The target was an acylphosphatase from the Bacteroidota/Chlorobiota group: MKKYASIVVKGLVQGVGYRYFCINLARELNATGYTRNMPNGNVEVEVEIDESNFDRFVSQLKRGPFSAKVTEIKIEEKSYEGIYDSFEVKY

The starting design was a 91-residue minibinder: RSKEEKEEEFLRSGGNTTTLDEIFDYALEEHPKKILSFEQMLSIVERFASEFASRGLLVRREGGKLVFKSAEEKKRFLRLVQAEIRRKLAQ

In silico complex, binder last:
Amino acid sequence: MKKYASIVVKGLVQGVGYRYFCINLARELNATGYTRNMPNGNVEVEVEIDESNFDRFVSQLKRGPFSAKVTEIKIEEKSYEGIYDSFEVKY
Amino acid sequence: RSKEEKEEEFLRSGGNTTTLDEIFDYALEEHPKKILSFEQMLSIVERFASEFASRGLLVRREGGKLVFKSAEEKKRFLRLVQAEIRRKLAQ
């Protein structure tokens, strides 16, 4: 069973490779979706992922790459629709 | 504009300063089908950053931001990192 979530990551999270950290994580956990740097300094992550991997995905986002300092994460779970066939960086 | 003009404009942005986000954006194509692990990419960046720092060409590092002696040294750094990441992807 798949989960679909919209996630906003706050902190010192832009300029630190966060989006590419997310791509690697998504490939490891077989997730699809996208990640994007938001104009306000946050990182957006949209994810479709097997429910068995969801908690690990979120846990790793909270940790982030060594260069990041994640201070808050907001998660909105949504009904799965099968929107994404890959995980990509968006600009 | 030509492909070379678009690349040069990207390389000029930020003057003598760049970030891990920009380094990875430059090193990777818009639609990467294959990507090194995040740790492998960081290792490459760290290797060239240490070399540049030892020669006085990289003058400051802070939170994923790298400040070079000049915009020309920044451009050289970006090209070297891109070449090495792409070389490893071809293996």
């Amino acid at each position: 069973m798949k989960k679909y979530a919209s996630i906003v990551v706050k902190g010192l999270v832009q300029g630190v490779g966060y989006r590419y950290f997310c791509i690697n994580l998504a490939r490891e956990l077989n997730a699809t979706g996208y990640t994007r740097n938001m104009p306000n300094g946050n990182v957006e992550v949209e994810v479709e992922i097997d429910e068995s991997n969801f908690d690990r995905f979120v846990s790793q986002l909270k940790r982030g790459p060594f260069s990041a300092k994640v201070t808050e994460i907001k998660i909105e779970e949504k009904s799965y629709e099968g929107i994404y066939d890959s995980f990509e960086v968006k600009y | 504009r030509s492909k070379e003009e678009k690349e040069e404009e990207f390389l000029r942005s930020g003057g003598n300063t760049t970030t891990l986000d920009e380094i990875f954006d430059y090193a990777l194509e818009e639609h990467p089908k294959k990507i090194l692990s995040f740790e492998q990419m960081l290792s490459i960046v760290e290797r060239f950053a240490s070399e540049f720092a030892s020669r006085g060409l990289l003058v400051r590092r802070e939170g994923g931001k790298l400040v070079f002696k000049s915009a020309e040294e920044k451009k050289r750094f970006l090209r070297l990192v891109q070449a090495e990441i792409r070389r490893k992807l071809a293996q």

The site centred on a target loop, Gly15 to Gly17, and the following helix. Binder Leu20 and Asp21 hydrogen-bonded to the loop's backbone, while Asp21 and Asp25 formed salt bridges with target Arg19. Binder Phe24 and Phe38 lay against target Gly17 and Tyr20, and a binder loop reached target Ile23, Asn24 and Arg27.

All structures and binding changes here came from a model's assessment of each variant's interface, not from measurement. Each trial modified the best design so far, called the template.

## Trial 1: Phe24 and Asp25

Changing binder phenylalanine 24 to leucine and aspartate 25 to tyrosine was predicted to be very damaging. Leucine still touched target Gly17 and Tyr20, but tyrosine traded the salt bridge to target Arg19 and hydrogen bonds to Tyr20 and Tyr91 for contact with Val89. The lost charge may have mattered, though neither change was isolated.

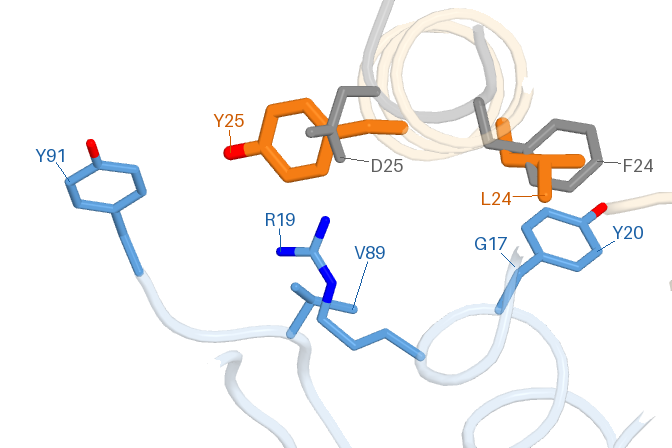
Aspartate 25 to tyrosine and phenylalanine 24 to leucine (old gray, new orange), with target Arg19, Tyr20 and Tyr91 (blue). In every panel, a dashed line is a polar contact in that particular model; the description keeps to bonds found in a majority of the models.

## Trial 2: Leu20 and Pro32

With leucine 20 changed to glutamate and proline 32 to phenylalanine, the binder came out far behind in the prediction. The original residues had touched target Gly15, Val16 and Arg27. The variant could not be placed reliably, leaving the cause open.

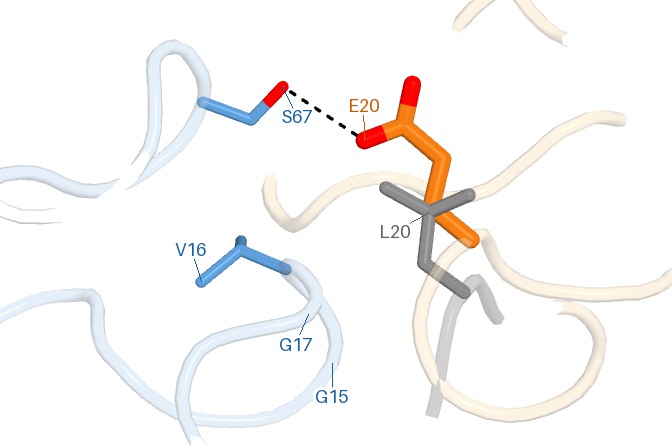
Leucine 20 to glutamate, near target Gly15 and Val16.

## Trial 3: Phe24 and Lys33

Changing phenylalanine 24 to isoleucine and lysine 33 to glycine was expected to give a much weaker binder. Isoleucine touched target Tyr20 but no longer Gly17, suggesting that a flat ring spanned them better. Lysine had only grazed target Arg27, although glycine may have loosened the binder's loop.

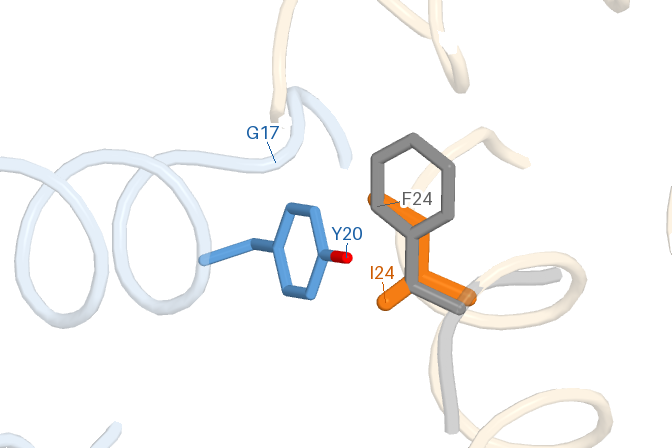
Phenylalanine 24 to isoleucine, with target Gly17 and Tyr20.

## Trial 4: Asp21 and Phe38

The binder with aspartate 21 changed to tyrosine and phenylalanine 38 to aspartate underperformed badly in silico. No dependable pose emerged. Plausibly, tyrosine was too bulky for the target loop, and a carboxylate suited the surface around target Phe21 and Pro65 poorly.

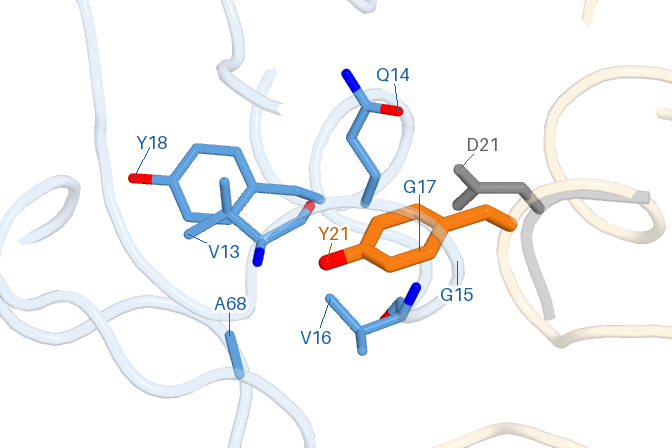
Aspartate 21 to tyrosine, laid onto the template's pose, near target Gly15 to Tyr18.

## Trial 5: Arg1 and Arg12

Changing binder arginine 1 to methionine and arginine 12 to serine was predicted to be advantageous. Neither the terminal residue nor the one in helix 1 steadily touched the target before or after, so contacts did not explain the gain. Both changes entered the template.

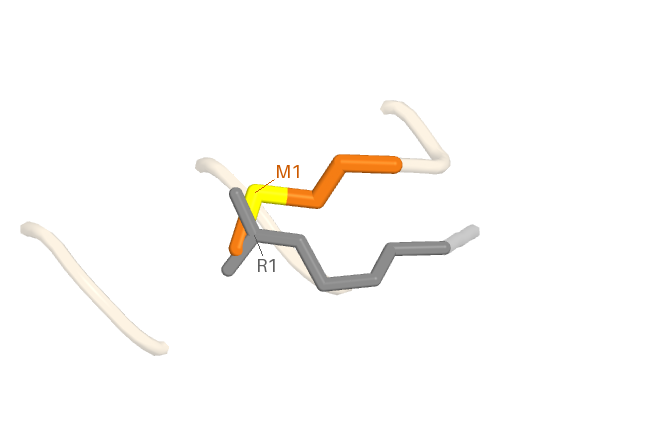
Arginine 1 to methionine, with no target residue nearby.

## Trial 6: Phe24 and Glu30

With phenylalanine 24 changed to arginine and glutamate 30 to alanine, the binder was predicted to bind more weakly. Its pose shifted, and arginine hydrogen-bonded to the backbone of target Gly15 instead of covering Gly17 and Tyr20. Alanine lost glutamate's contact with target Tyr91.

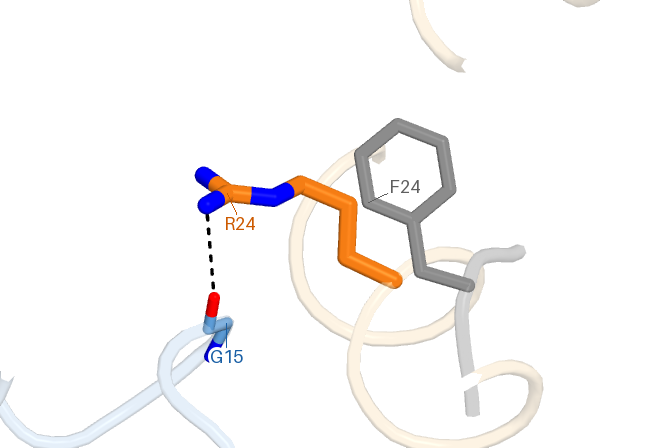
Phenylalanine 24 to arginine near target Gly15, with the old binder laid onto the new pose.

## Trial 7: Asp21 and Ser37

Changing aspartate 21 to glycine and serine 37 to threonine put the binder far behind in the prediction. Glycine gave up the hydrogen bonds to the target loop and Asn37, along with the Arg19 salt bridge. Binder position 37 stayed peripheral, making the missing aspartate the likelier cause.

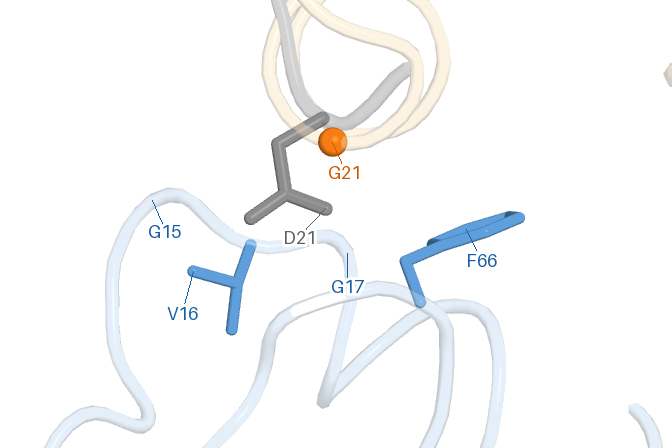
Aspartate 21 to glycine near target Gly15 to Gly17, with the old binder laid onto the new pose.

## Trial 8: Ile35 and Phe38

Weaker binding was predicted on changing binder isoleucine 35 to phenylalanine and phenylalanine 38 to leucine. The new ring kept contact with target Ile23 and Arg27. Leucine, in helix 3, touched target Phe21 and Asn24 but lost Gly17, Tyr20 and Pro65, perhaps being too small to cover that patch.

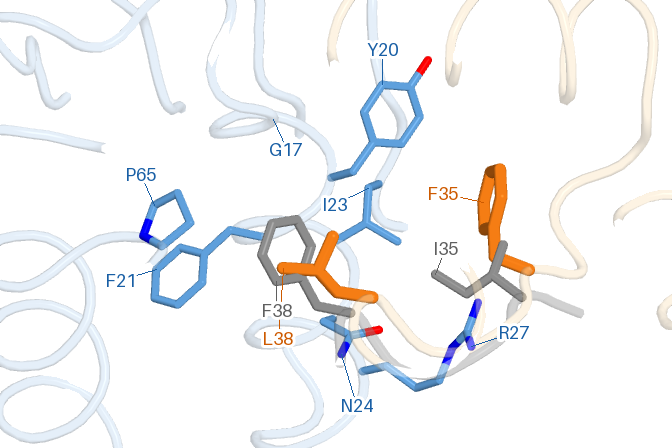
Phenylalanine 38 to leucine and isoleucine 35 to phenylalanine, with target Phe21, Ile23 and Arg27.

## Trial 9: Lys3 and Gln82

The binder with lysine 3 changed to alanine and glutamine 82 to methionine outperformed the template in silico. These positions, in helices 1 and 4, made no lasting target contact, so the effect was presumably indirect. Target Tyr20 lost binder Asp25 as a partner and gained binder Ile35, Leu36 and Met41. Both changes were carried forward.

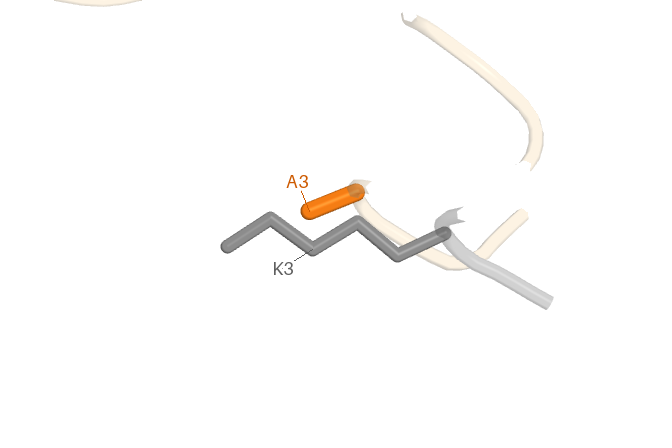
Lysine 3 to alanine, away from the target, with the old binder laid onto the new pose.

## Trial 10: Leu28 and Ser37

Changing binder leucine 28 to aspartate and serine 37 to tyrosine was predicted to be severely damaging. Leucine had rested against target Ile23 and Val89, whereas aspartate touched Tyr20 and hydrogen-bonded to Tyr91, probably a poor exchange for nonpolar packing. The new tyrosine only skimmed the target.

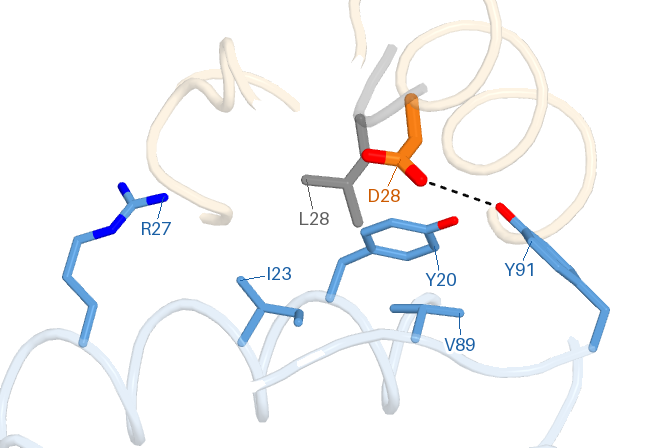
Leucine 28 to aspartate, with target Ile23, Val89 and Tyr91.

## Trial 11: Leu20 and Lys65

A much weaker binder was expected from changing leucine 20 to valine and lysine 65 to isoleucine. Valine still touched target Val16 but lost the backbone hydrogen bond to Gly15, and neighbouring binder Asp21 lost its bond to target Asn37. Lysine, in strand 3, had merely brushed target Gly15.

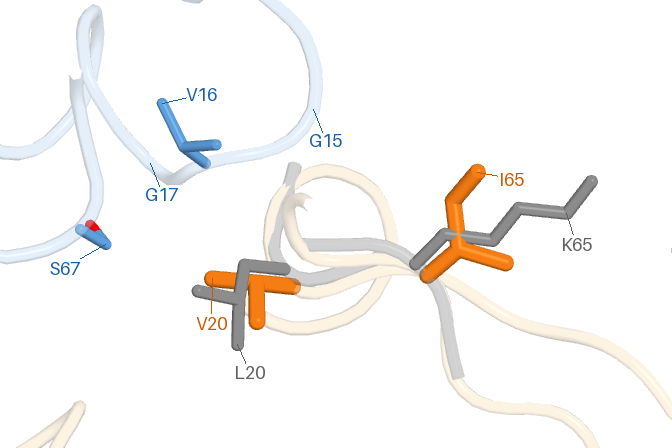
Leucine 20 to valine and lysine 65 to isoleucine, near target Gly15 and Val16.

## Trial 12: Pro32 and Leu36

With proline 32 changed to alanine and leucine 36 to glycine, the binder greatly underperformed in silico. These loop positions lost their backbone hydrogen bonds to target Arg27 and Tyr20, respectively. The original side chains may have held the main chain in shape.

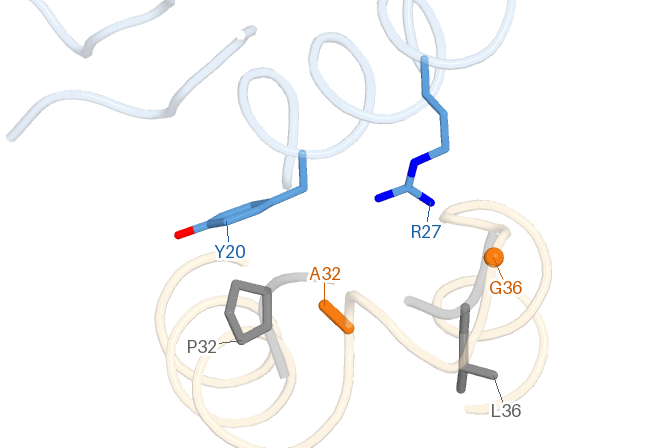
Leucine 36 to glycine and proline 32 to alanine, with target Tyr20 and Arg27.

## Trial 13: Ile35 and Met41

Changing isoleucine 35 to aspartate and methionine 41 to tyrosine left the binder far behind in the prediction. Aspartate formed a salt bridge with target Arg27, but both positions lost contact with target Tyr20. The charge pair apparently could not make up for the lost packing.

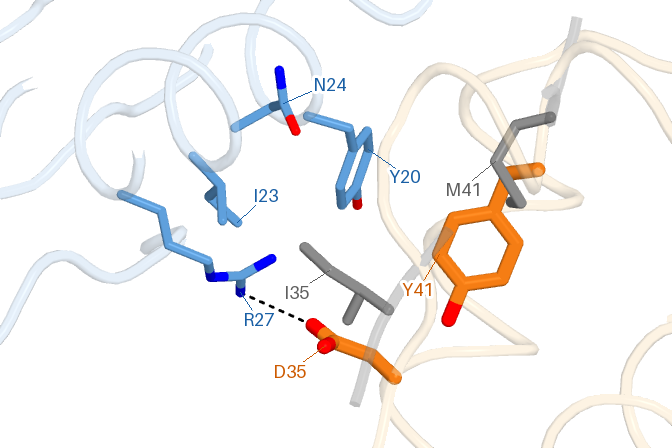
Isoleucine 35 to aspartate and methionine 41 to tyrosine, with target Tyr20 and Arg27.

## Trial 14: Asp21 and Asp25

Changing binder aspartate 21 to serine and aspartate 25 to glutamate was predicted to be tolerated, with binding about unchanged. Serine lost target Arg19 and Asn37 but still hydrogen-bonded to the backbone of Gly15 to Gly17. Glutamate kept the salt bridge to target Arg19 and hydrogen-bonded to Tyr91. Set beside trial 7, this suggested that bonding to the loop mattered more than charge at binder position 21. The template stayed as it was.

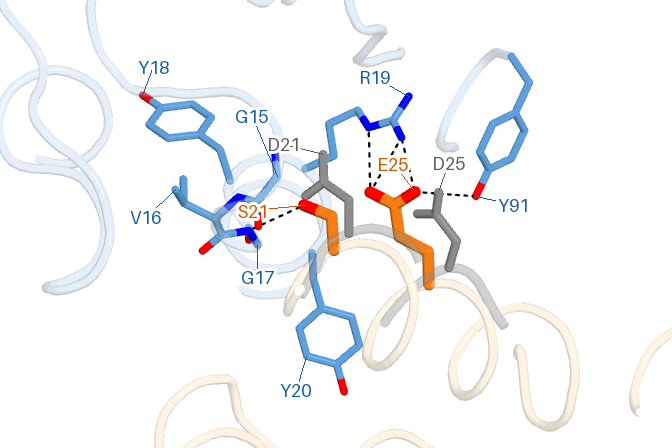
Aspartate 21 to serine and aspartate 25 to glutamate, with target Gly15 to Tyr20 and Tyr91.

## Trial 15: Phe24 and Leu36

The binder with phenylalanine 24 changed to tyrosine and leucine 36 to methionine was predicted to bind far more weakly. Both original residues had contacted target Tyr20. An added hydroxyl might have been hard to accommodate there, but the pose was too uncertain to tell.

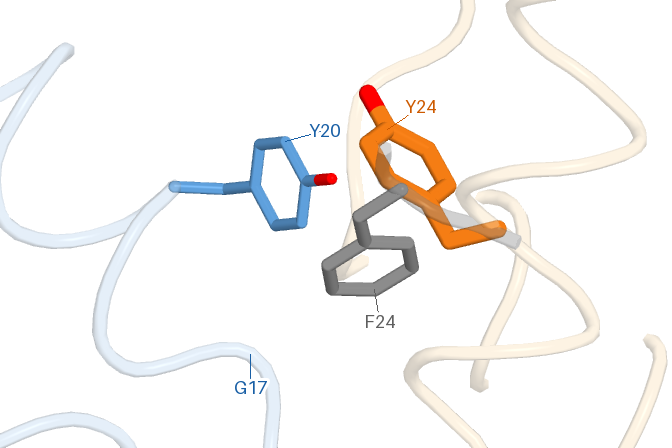
Phenylalanine 24 to tyrosine, with target Gly17 and Tyr20.

## Trial 16: Ile35 and Phe38

Changing binder isoleucine 35 to phenylalanine and phenylalanine 38 to tryptophan was predicted to be damaging. Tryptophan retained target Tyr20, Phe21 and Pro65 but lost Gly17. Phenylalanine added target Ile23, yet binder Pro32 and Lys33 lost their backbone bonds to target Arg27, perhaps displaced by the extra bulk.

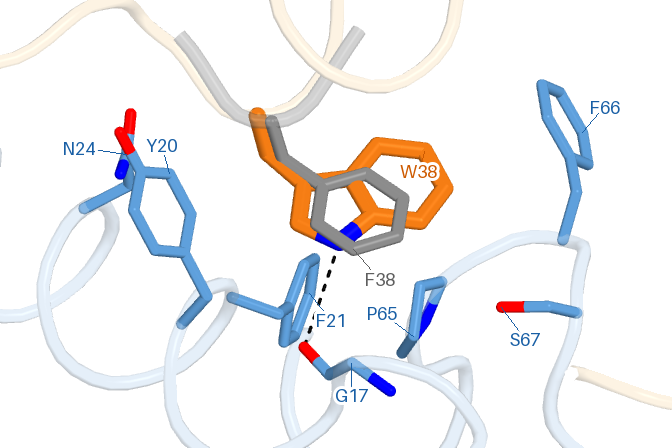
Phenylalanine 38 to tryptophan, with target Gly17, Tyr20, Phe21 and Pro65.

## Trial 17: Phe38 and Met41

With phenylalanine 38 changed to leucine and methionine 41 to lysine, the design was expected to be a far weaker binder. Its placement was unreliable. Leucine had covered less surface in trial 8, and a charge where methionine had met target Tyr20 may have compounded that.

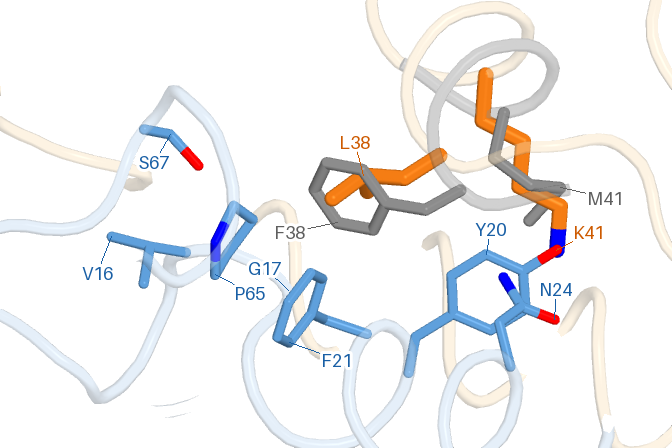
Phenylalanine 38 to leucine and methionine 41 to lysine, near target Tyr20 and Phe21.

## Trial 18: Leu20 and Met41

Changing leucine 20 to valine and methionine 41 to isoleucine made the binder underperform heavily in silico. Isoleucine preserved contact with target Tyr20, but valine again lost the backbone bond to target Gly15. Its branching close to the main chain may have unsettled the start of helix 2.

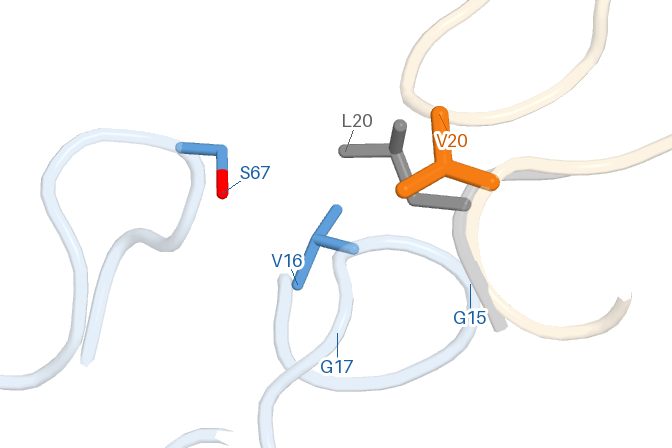
Leucine 20 to valine, near target Gly15 to Gly17.

## Trial 19: Leu28 and Ile35

The binder with leucine 28 changed to phenylalanine and isoleucine 35 to valine came out behind in the prediction. Phenylalanine kept target Ile23 and Val89 and added Tyr20, which the shorter valine lost. Binder Lys33 also released target Arg27, but these mixed shifts offered no clear explanation.

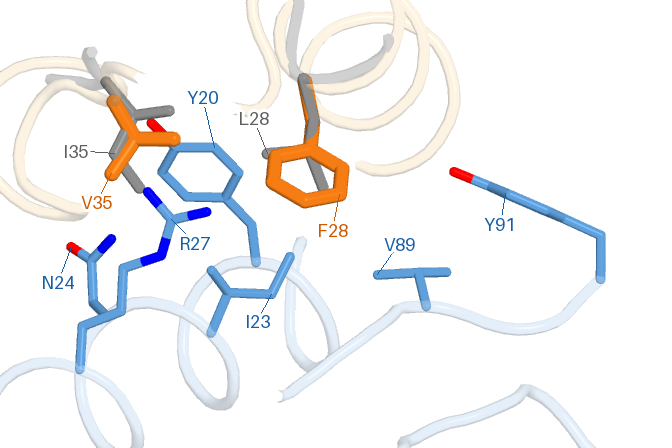
Leucine 28 to phenylalanine and isoleucine 35 to valine, with target Tyr20, Ile23 and Arg27.

## The final design and the site

The best design was the template from trial 9: MSAEEKEEEFLSSGGNTTTLDEIFDYALEEHPKKILSFEQMLSIVERFASEFASRGLLVRREGGKLVFKSAEEKKRFLRLVMAEIRRKLAQ

It carried Met1, Ala3, Ser12 and Met82, none in steady contact with the target. It was predicted to bind far more tightly than the start, with a confidently modelled interface.

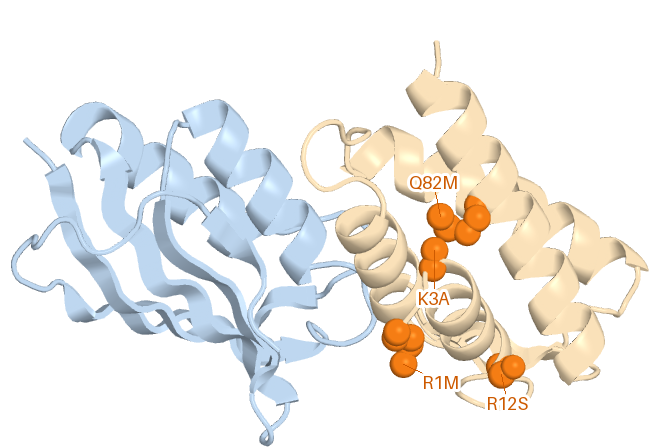
The final complex, with the target pale blue, the binder pale orange and changed side chains as orange spheres.

Because changes came in pairs, individual preferences remained inferences. At the target's Gly15 to Gly17 loop, the predictions favored leucine at binder position 20 and a small hydrogen-bonding residue, aspartate or serine, at 21. They favored an acid at 25 facing target Arg19, and phenylalanines at 24 and 38 over target Gly17 and Tyr20. Nonpolar binder Leu28, Ile35 and Met41 completed the packing around target Tyr20, Ile23 and Val89, while the binder loop containing Pro32 and Leu36 supplied backbone hydrogen bonds.

The predictions went against designs that replaced either phenylalanine, put valine at 20, placed charges at the nonpolar positions, or introduced glycine at 21 or in the binder's contact loop.